Mutating a nanobody against the PilZ domain of YcgR

The target is the PilZ domain of the flagellar brake protein YcgR from Pectobacterium carotovorum subsp. carotovorum.

Target sequence: QRRTYFRINTPLWPPLTCRGELPDESVFLFTIKDLSLGGLSLYTDRDTTGLLTEGDIIKSVEMDLADHGFFCVDLQFVGQAMVKVVDNKGEVQLTQRLSFKFPSLNAAQERDLQQVIFE

Starting nanobody, numbered sequentially rather than by an antibody scheme: QVQLVESGGGLVQPGGSLRLSCAASGFTFRKYSMNWVRQPPGKGLEWVSAILAQSGKKYYADSVEGRFTIIRDNDKKMVYLQMTSLKTEDTAVYYCARVHANYLLDLDGDLEPEGQGTQVTVSS

This is the structural model for those sequences.
């Protein structure tokens, strides 16, 4: 059963990121768009079409929240969509938004992440 | 307390014009990009137009380009949508929405209404 979590958007500065490996073994470094206790979404200009299927788990993703901490988490793929964003030059761009949930967080991670979201 | 109050809607004939207003309070208006979104009957939200906080650059959905003009007044904390050449497809509840300039303007994901909206009905 899916639950709706309180989500926060992340600022452009400092950039908050996820680093890991896609199923094709390529390394990724994507920007976090939003964050909750249940999951997150990422932006990328990279074409990830066909690389992920709903339910796929990316193991040991490095979630760098800058001054708020560094987490190593698993991410379970929920889906992707093309979205319109305004880039740093003021132009509308189509970009990929990838949605993930946390299949598990340990108690310390949950506590620390709660502080980030509700601080 | 953040408030966005939309007004100016009404019943107009096709080809007509309306000017929508959005009065903002409870936040530092000049630091936010302002957007208009609309919800046609029985459908989800549809992005219409945006105006950036700093540069004042304006953006429009293809369906309204050339017919609608977004305008902001930082001194009065107002954003407007001047609509002309209205079509029946423009029938919707219109909302304004804000995005802080330190965040990416994601036209599909960040644009949740905070006000009650204003109804625009384009009908013969």
């Amino acid at each position: 059963q899916r639950r709706t979590y309180f989500r926060i958007n992340t600022p452009l500065w400092p950039p908050l990121t996820c680093r890991g490996e896609l199923p094709d073994e390529s390394v990724f470094l994507f920007t976090i768009k939003d964050l909750s206790l249940g999951g997150l979404s990422l932006y990328t200009d990279r074409d990830t079409t066909g690389l992920l299927t709903e339910g796929d788990i990316i193991k040991s993703v490095e979630m760098d929240l800058a001054d708020h901490g560094f987490f190593c988490v698993d991410l379970q793929f929920v889906g992707q969509a093309m979205v319109k964003v305004v880039d740093n030059k003021g132009e509308v761009q189509l970009t990929q938004r990838l949605s993930f949930k946390f299949p598990s967080l340990n108690a310390a991670q949950e506590r620390d992440l709660q502080q980030v979201i509700f601080e | 307390q953040v408030q966005l109050v939309e007004s100016g809607g009404g019943l107009v004939q096709p080809g007509g014009s309306l000017r929508l207003s959005c009065a903002a309070s409870g936040f530092t208006f000049r630091k936010y990009s302002m957007n208009w979104v609309r919800q046609p009957p029985g459908k989800g939200l549809e992005w219409v137009s945006a105006i950036l906080a700093q540069s004042g650059k304006k953006y429009y959905a293809d369906s309204v380009e050339g017919r609608f003009t977004i305008i902001r007044d930082n001194d009065k904390k107002m954003v407007y949508l001047q609509m002309t050449s209205l079509k029946t497809e423009d029938t919707a509840v219109y909302y304004c929405a804000r995005v802080h300039a330190n965040y990416l303007l994601d036209l599909d994901g960040d644009l949740e209404p905070e006000g009650q909206g204003t109804q625009v009905t384009v009908s013969s």

Every structure here, and every gain, loss or neutral effect, is a computational estimate rather than a measurement.

The first mutant, K57Y in the binder's CDR2, is expected to be a weaker binder than the starting design, though with some doubt. Lys57 lies against target Gly90 and hydrogen bonds to its backbone. With tyrosine, no reliable binding arrangement emerges, perhaps because a rigid ring cannot reach this target loop as lysine does.

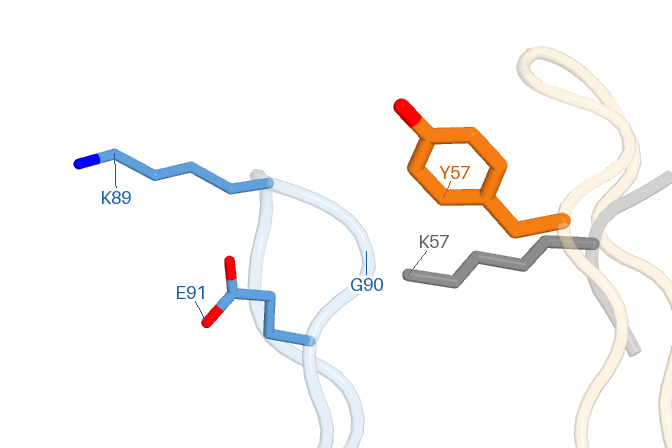
K57Y near target Lys89, Gly90 and Glu91, with the old side chain gray, the new one orange and target residues blue. Throughout, dashed lines are the polar contacts of just the one model drawn; the text follows the consensus of the predictions, so the two can differ.

N102W, in CDR3, is predicted to weaken binding. Binder Asn102 pairs its backbone with that of target Leu12 and hydrogen bonds to the backbone of target Trp13. The mutant cannot be placed with confidence, so a poor fit of the bulky indole is only an inference.

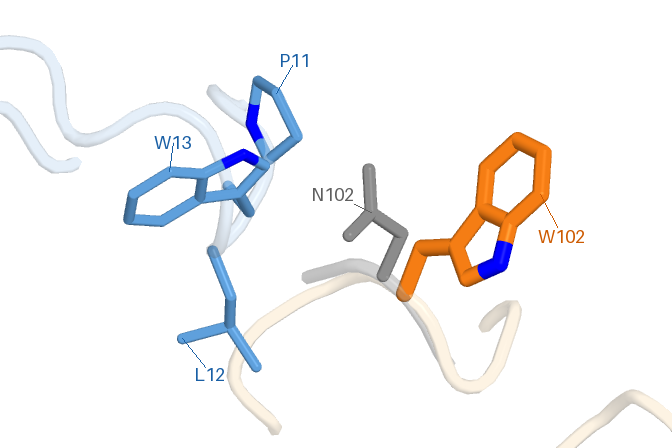
N102W beside target Pro11, Leu12 and Trp13.

For N102Y, the predicted effect is also negative. The complex is again uncertain, and tyrosine's hydroxyl seems no substitute for a compact amide next to the target backbone.

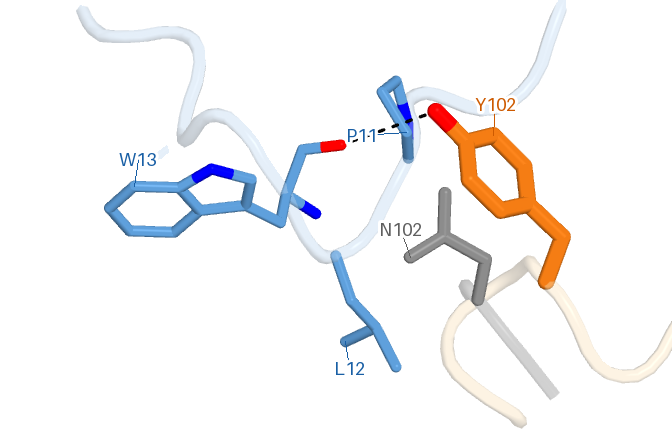
N102Y with target Pro11, Leu12 and Trp13.

D108I, further along CDR3, is expected to give a weaker binder. Binder Asp108 touches Val83 on a target strand and hydrogen bonds to the backbone of neighbouring Lys84. Isoleucine could suit the valine, but its side chain cannot hydrogen bond, which may be why no convincing complex forms.

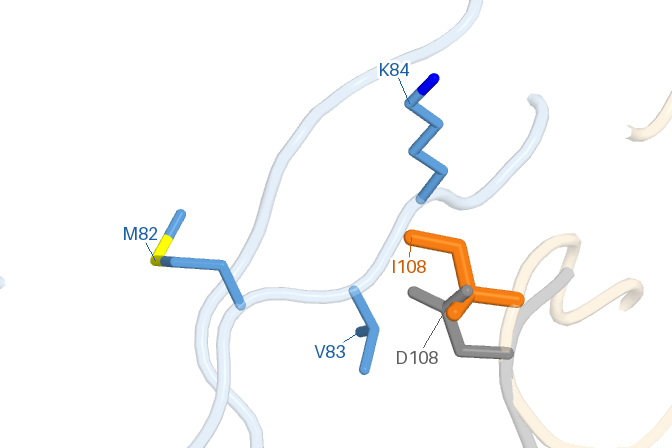
D108I along target Met82, Val83 and Lys84.

Y103L is predicted to weaken binding. Binder Tyr103 rests on the target loop at Asn9, Thr10 and Pro11. With leucine the binding mode is unresolved, leaving no new contacts to explain the loss.

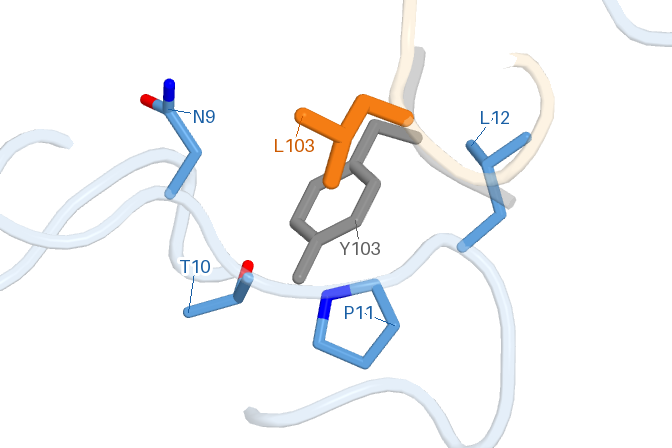
Y103L against the target loop from Asn9 to Leu12.

The predicted effect of D110E is positive, and this mutant replaces the starting sequence as the working design. Asp110, in the binder's CDR3, has a hydrogen bond to target Asn9 and a salt bridge to target Lys33. The longer glutamate keeps the charge but makes no persistent contact with the target, and binder Tyr59 stops packing against target Gly90. The contacts do not explain this gain.

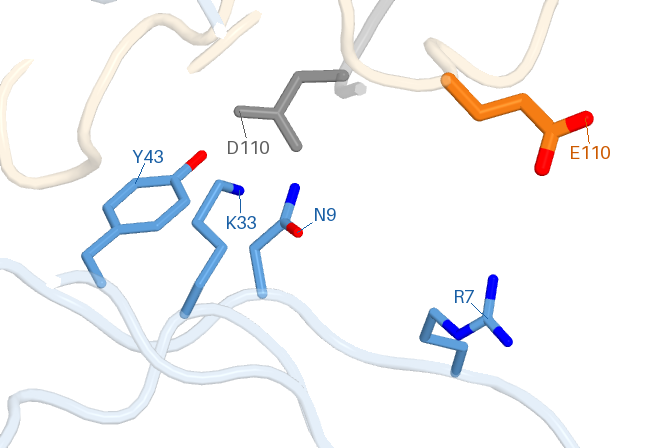
D110E with target Arg7, Asn9, Lys33 and Tyr43.

Added to D110E, D106E is predicted to strengthen binding and is carried forward. Both acids at this CDR3 position hydrogen bond to target Tyr43 and form a salt bridge with target Arg97, while packing shifts from target Lys33 and Val85 to Val83 and Val85. The extra methylene plausibly lets the side chain lie along the valines while keeping its polar partners.

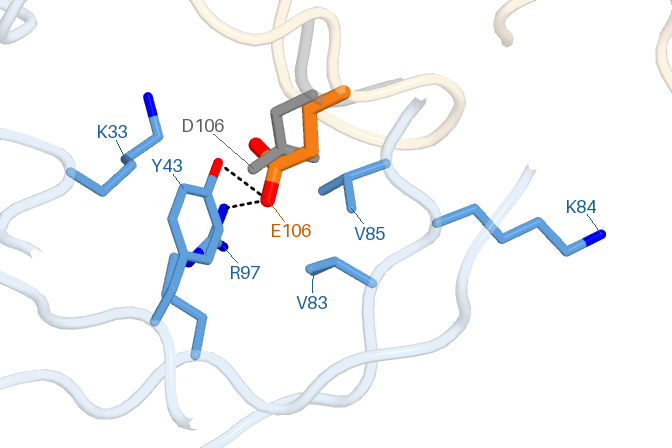
D106E among target Lys33, Tyr43, Val83, Val85 and Arg97.

The Y59N mutant, altered at the edge of CDR2, is expected to be a weaker binder than the working design. Tyr59 covers target Val86 and Val92 and hydrogen bonds to the backbone of target Gly90. Asparagine reaches only Val92. Binder Lys57 also loses its hydrogen bond to Gly90, and binder Glu110 comes near the like charge of target Asp34. The ring's length and nonpolar face probably both matter.

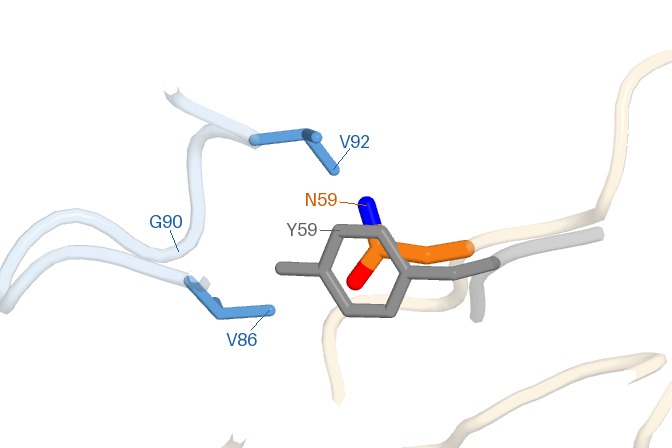
Y59N facing target Val86, Gly90 and Val92.

L104D has a strongly negative predicted effect. Leu104, in the middle of the binder's CDR3, sits against target Leu12, Tyr43 and Val85, whereas the mutant finds no dependable fit. A short carboxylate would likely shed water here with little in return.

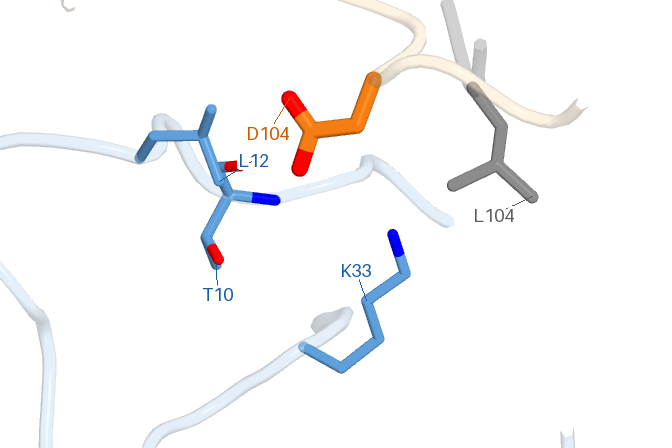
L104D with target Thr10, Leu12 and Lys33, the old binder superimposed on the new pose.

L107R is predicted to weaken binding greatly. Binder Leu107 shares a backbone hydrogen bond with target Lys84 and nestles against that residue, Val86 and Val92. The arginine mutant has no trustworthy placement. Its charge may be unwelcome among valines and beside a lysine.

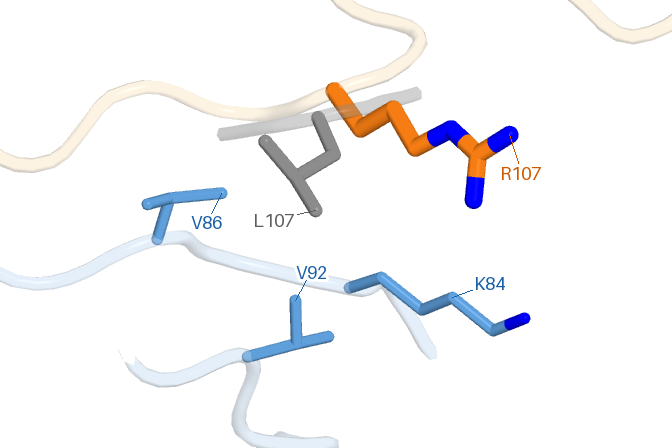
L107R near target Lys84, Val86 and Val92.

With N102F, the nanobody is expected to be a much weaker binder. Phenylalanine keeps the backbone bond to target Leu12 and touches target Pro11, but binder Tyr103 loses Pro11 and binder Leu104 loses target Val85. New contacts elsewhere, including salt bridges from binder Asp62 to target Lys84 and binder Glu110 to target Arg3, do not compensate. All three aromatics tried at position 102 fare poorly, suggesting that bulk here disturbs how CDR3 sits.

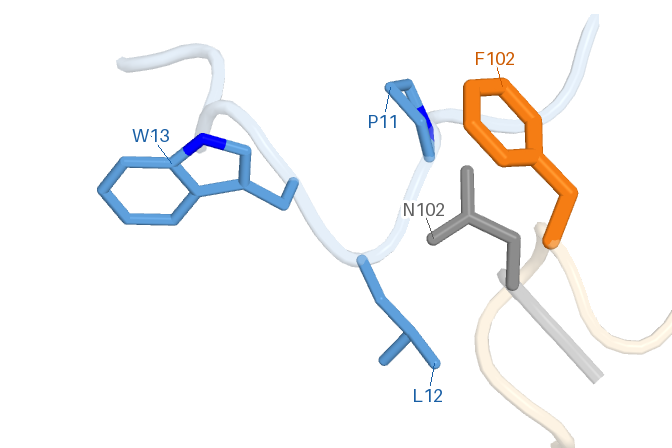
N102F next to target Pro11, Leu12 and Trp13.

The predicted effect of L104I is neutral, and the working design keeps leucine. Isoleucine meets the same target residues, Leu12, Tyr43 and Val85, so this site appears to tolerate a change in branching.

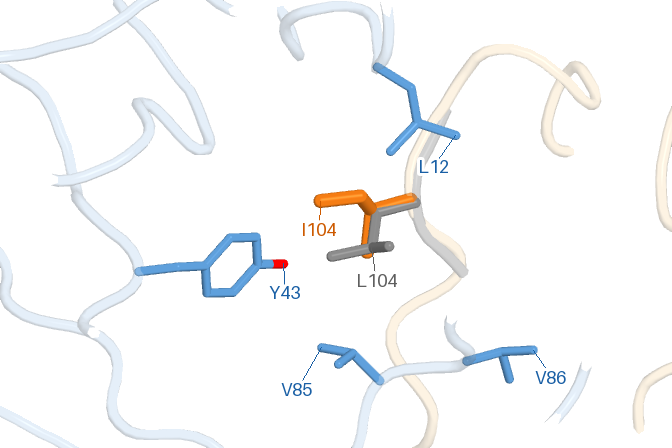
L104I with target Leu12, Tyr43, Val85 and Val86.

Y103T is predicted to leave binding about the same and is not adopted. Threonine retains target Asn9 but gives up Thr10 and Pro11. Binder Asn102 picks up Pro11, and binder Glu106 and Glu112 gain packing against target Arg97 and Arg3, respectively. These gains may offset the losses, which include the salt bridge from binder Lys57 to target Glu91.

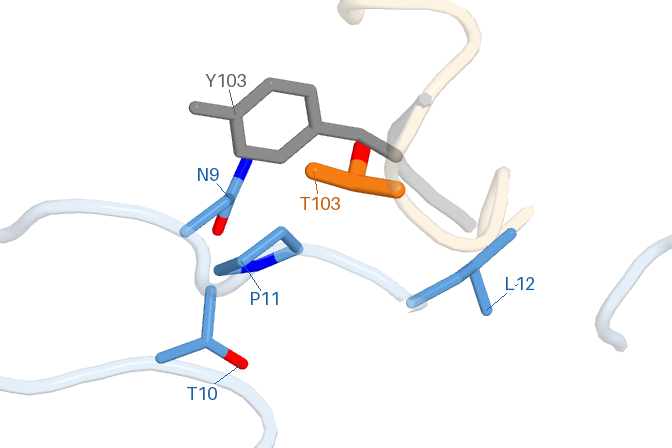
Y103T beside target Asn9, Thr10, Pro11 and Leu12.

L105V is expected to make a weaker binder. Both side chains touch target Val86, and the backbone hydrogen bond to it survives. Elsewhere, binder Lys57 loses its polar links to target Gly90 and Glu91, and binder Leu104 trades target Val85 for Asp87. The shorter, beta-branched valine may shift the binder along the strand.

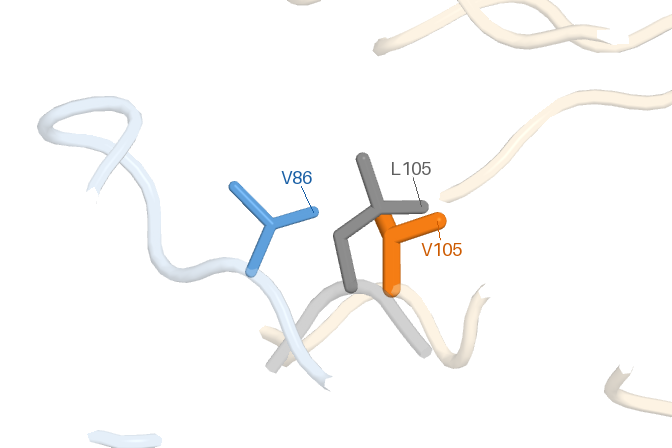
L105V against target Val86.

L104R is predicted to strengthen binding, and it joins D106E and D110E in the working design. Arginine keeps leucine's contacts with target Leu12 and Tyr43, gives up Val85, and adds hydrogen bonds to the backbone and side chain of target Thr10. Its long hydrocarbon stem probably stands in for leucine or isoleucine while its tip donates hydrogen bonds, neither of which aspartate can do.

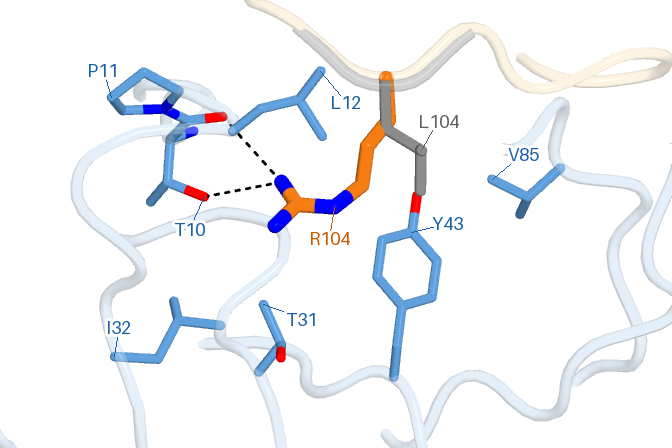
L104R among target Thr10, Pro11, Leu12, Thr31, Ile32, Tyr43 and Val85.

For L105D, the predicted effect is large and negative. Binder Leu105 meets target Val86 through both backbone and side chain, while aspartate yields no credible complex. A charge against that valine likely costs the nonpolar contact and may unsettle the backbone pairing.

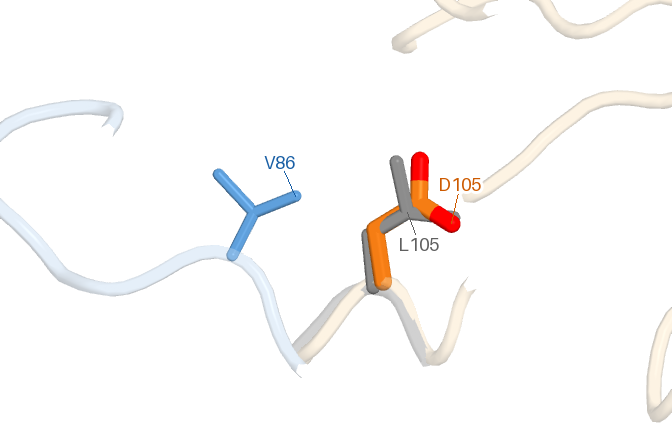
L105D beside target Val86.

Y103L, now made in the triple mutant, is predicted to weaken binding slightly. Of tyrosine's target partners Asn9, Thr10 and Pro11, leucine keeps only Asn9. Binder Asn102 loses its hydrogen bond to target Trp13 and binder Leu52 leaves target Val86, though binder Tyr59 and Asp108 gain packing against target Gly90 and Lys84, respectively. The penalty is milder than before, perhaps because the rest of the interface now holds the loop better.

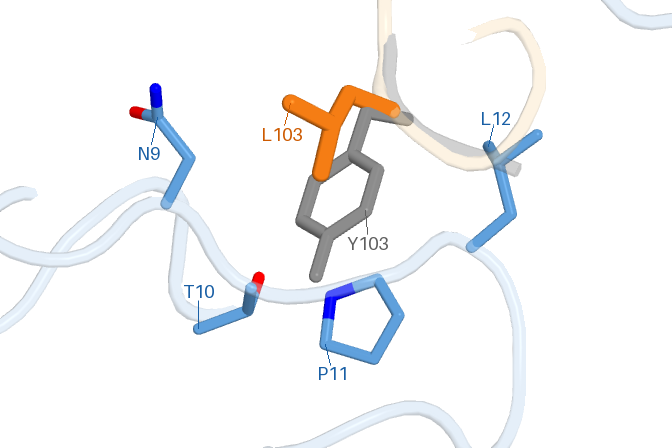
Y103L in the triple mutant, with target Asn9, Thr10, Pro11 and Leu12.

The best design overall carries L104R, D106E and D110E. It is expected to be a much stronger binder than the starting nanobody, and its interface is modelled with moderate confidence.

Final sequence: QVQLVESGGGLVQPGGSLRLSCAASGFTFRKYSMNWVRQPPGKGLEWVSAILAQSGKKYYADSVEGRFTIIRDNDKKMVYLQMTSLKTEDTAVYYCARVHANYRLELDGELEPEGQGTQVTVSS

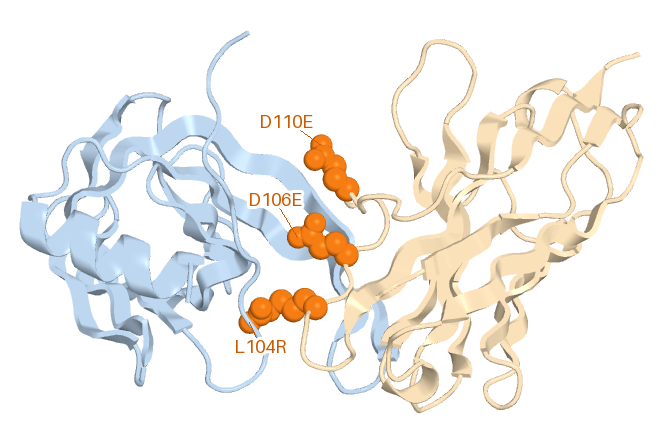
The whole final complex, with the target pale blue, the binder pale orange and the side chains changed by L104R, D106E and D110E as orange spheres.

The predictions favor a CDR3 that bridges the target's Asn9 to Trp13 loop and its Val83 to Val86 strand. Binder positions 105 and 107 pair with that strand's backbone and do best with leucine among the residues tried. Position 106 favors glutamate, which reaches target Tyr43 and Arg97. Position 104 needs a nonpolar stretch against target Leu12 and Tyr43, best supplied by arginine, which also bonds to target Thr10. Beside the target loop, binder position 102 favors compact asparagine, while 103 accepts tyrosine or threonine. Binder Tyr59 and probably Lys57 are worth keeping against the target region around Gly90, and glutamate is preferred at binder position 110 for no evident structural reason.

On the binder, the predictions argue most strongly against aspartate at 104 or 105, arginine at 107 and aromatics at 102, especially phenylalanine. They also disfavor asparagine at 59, leucine at 103, valine at 105 and isoleucine at 108.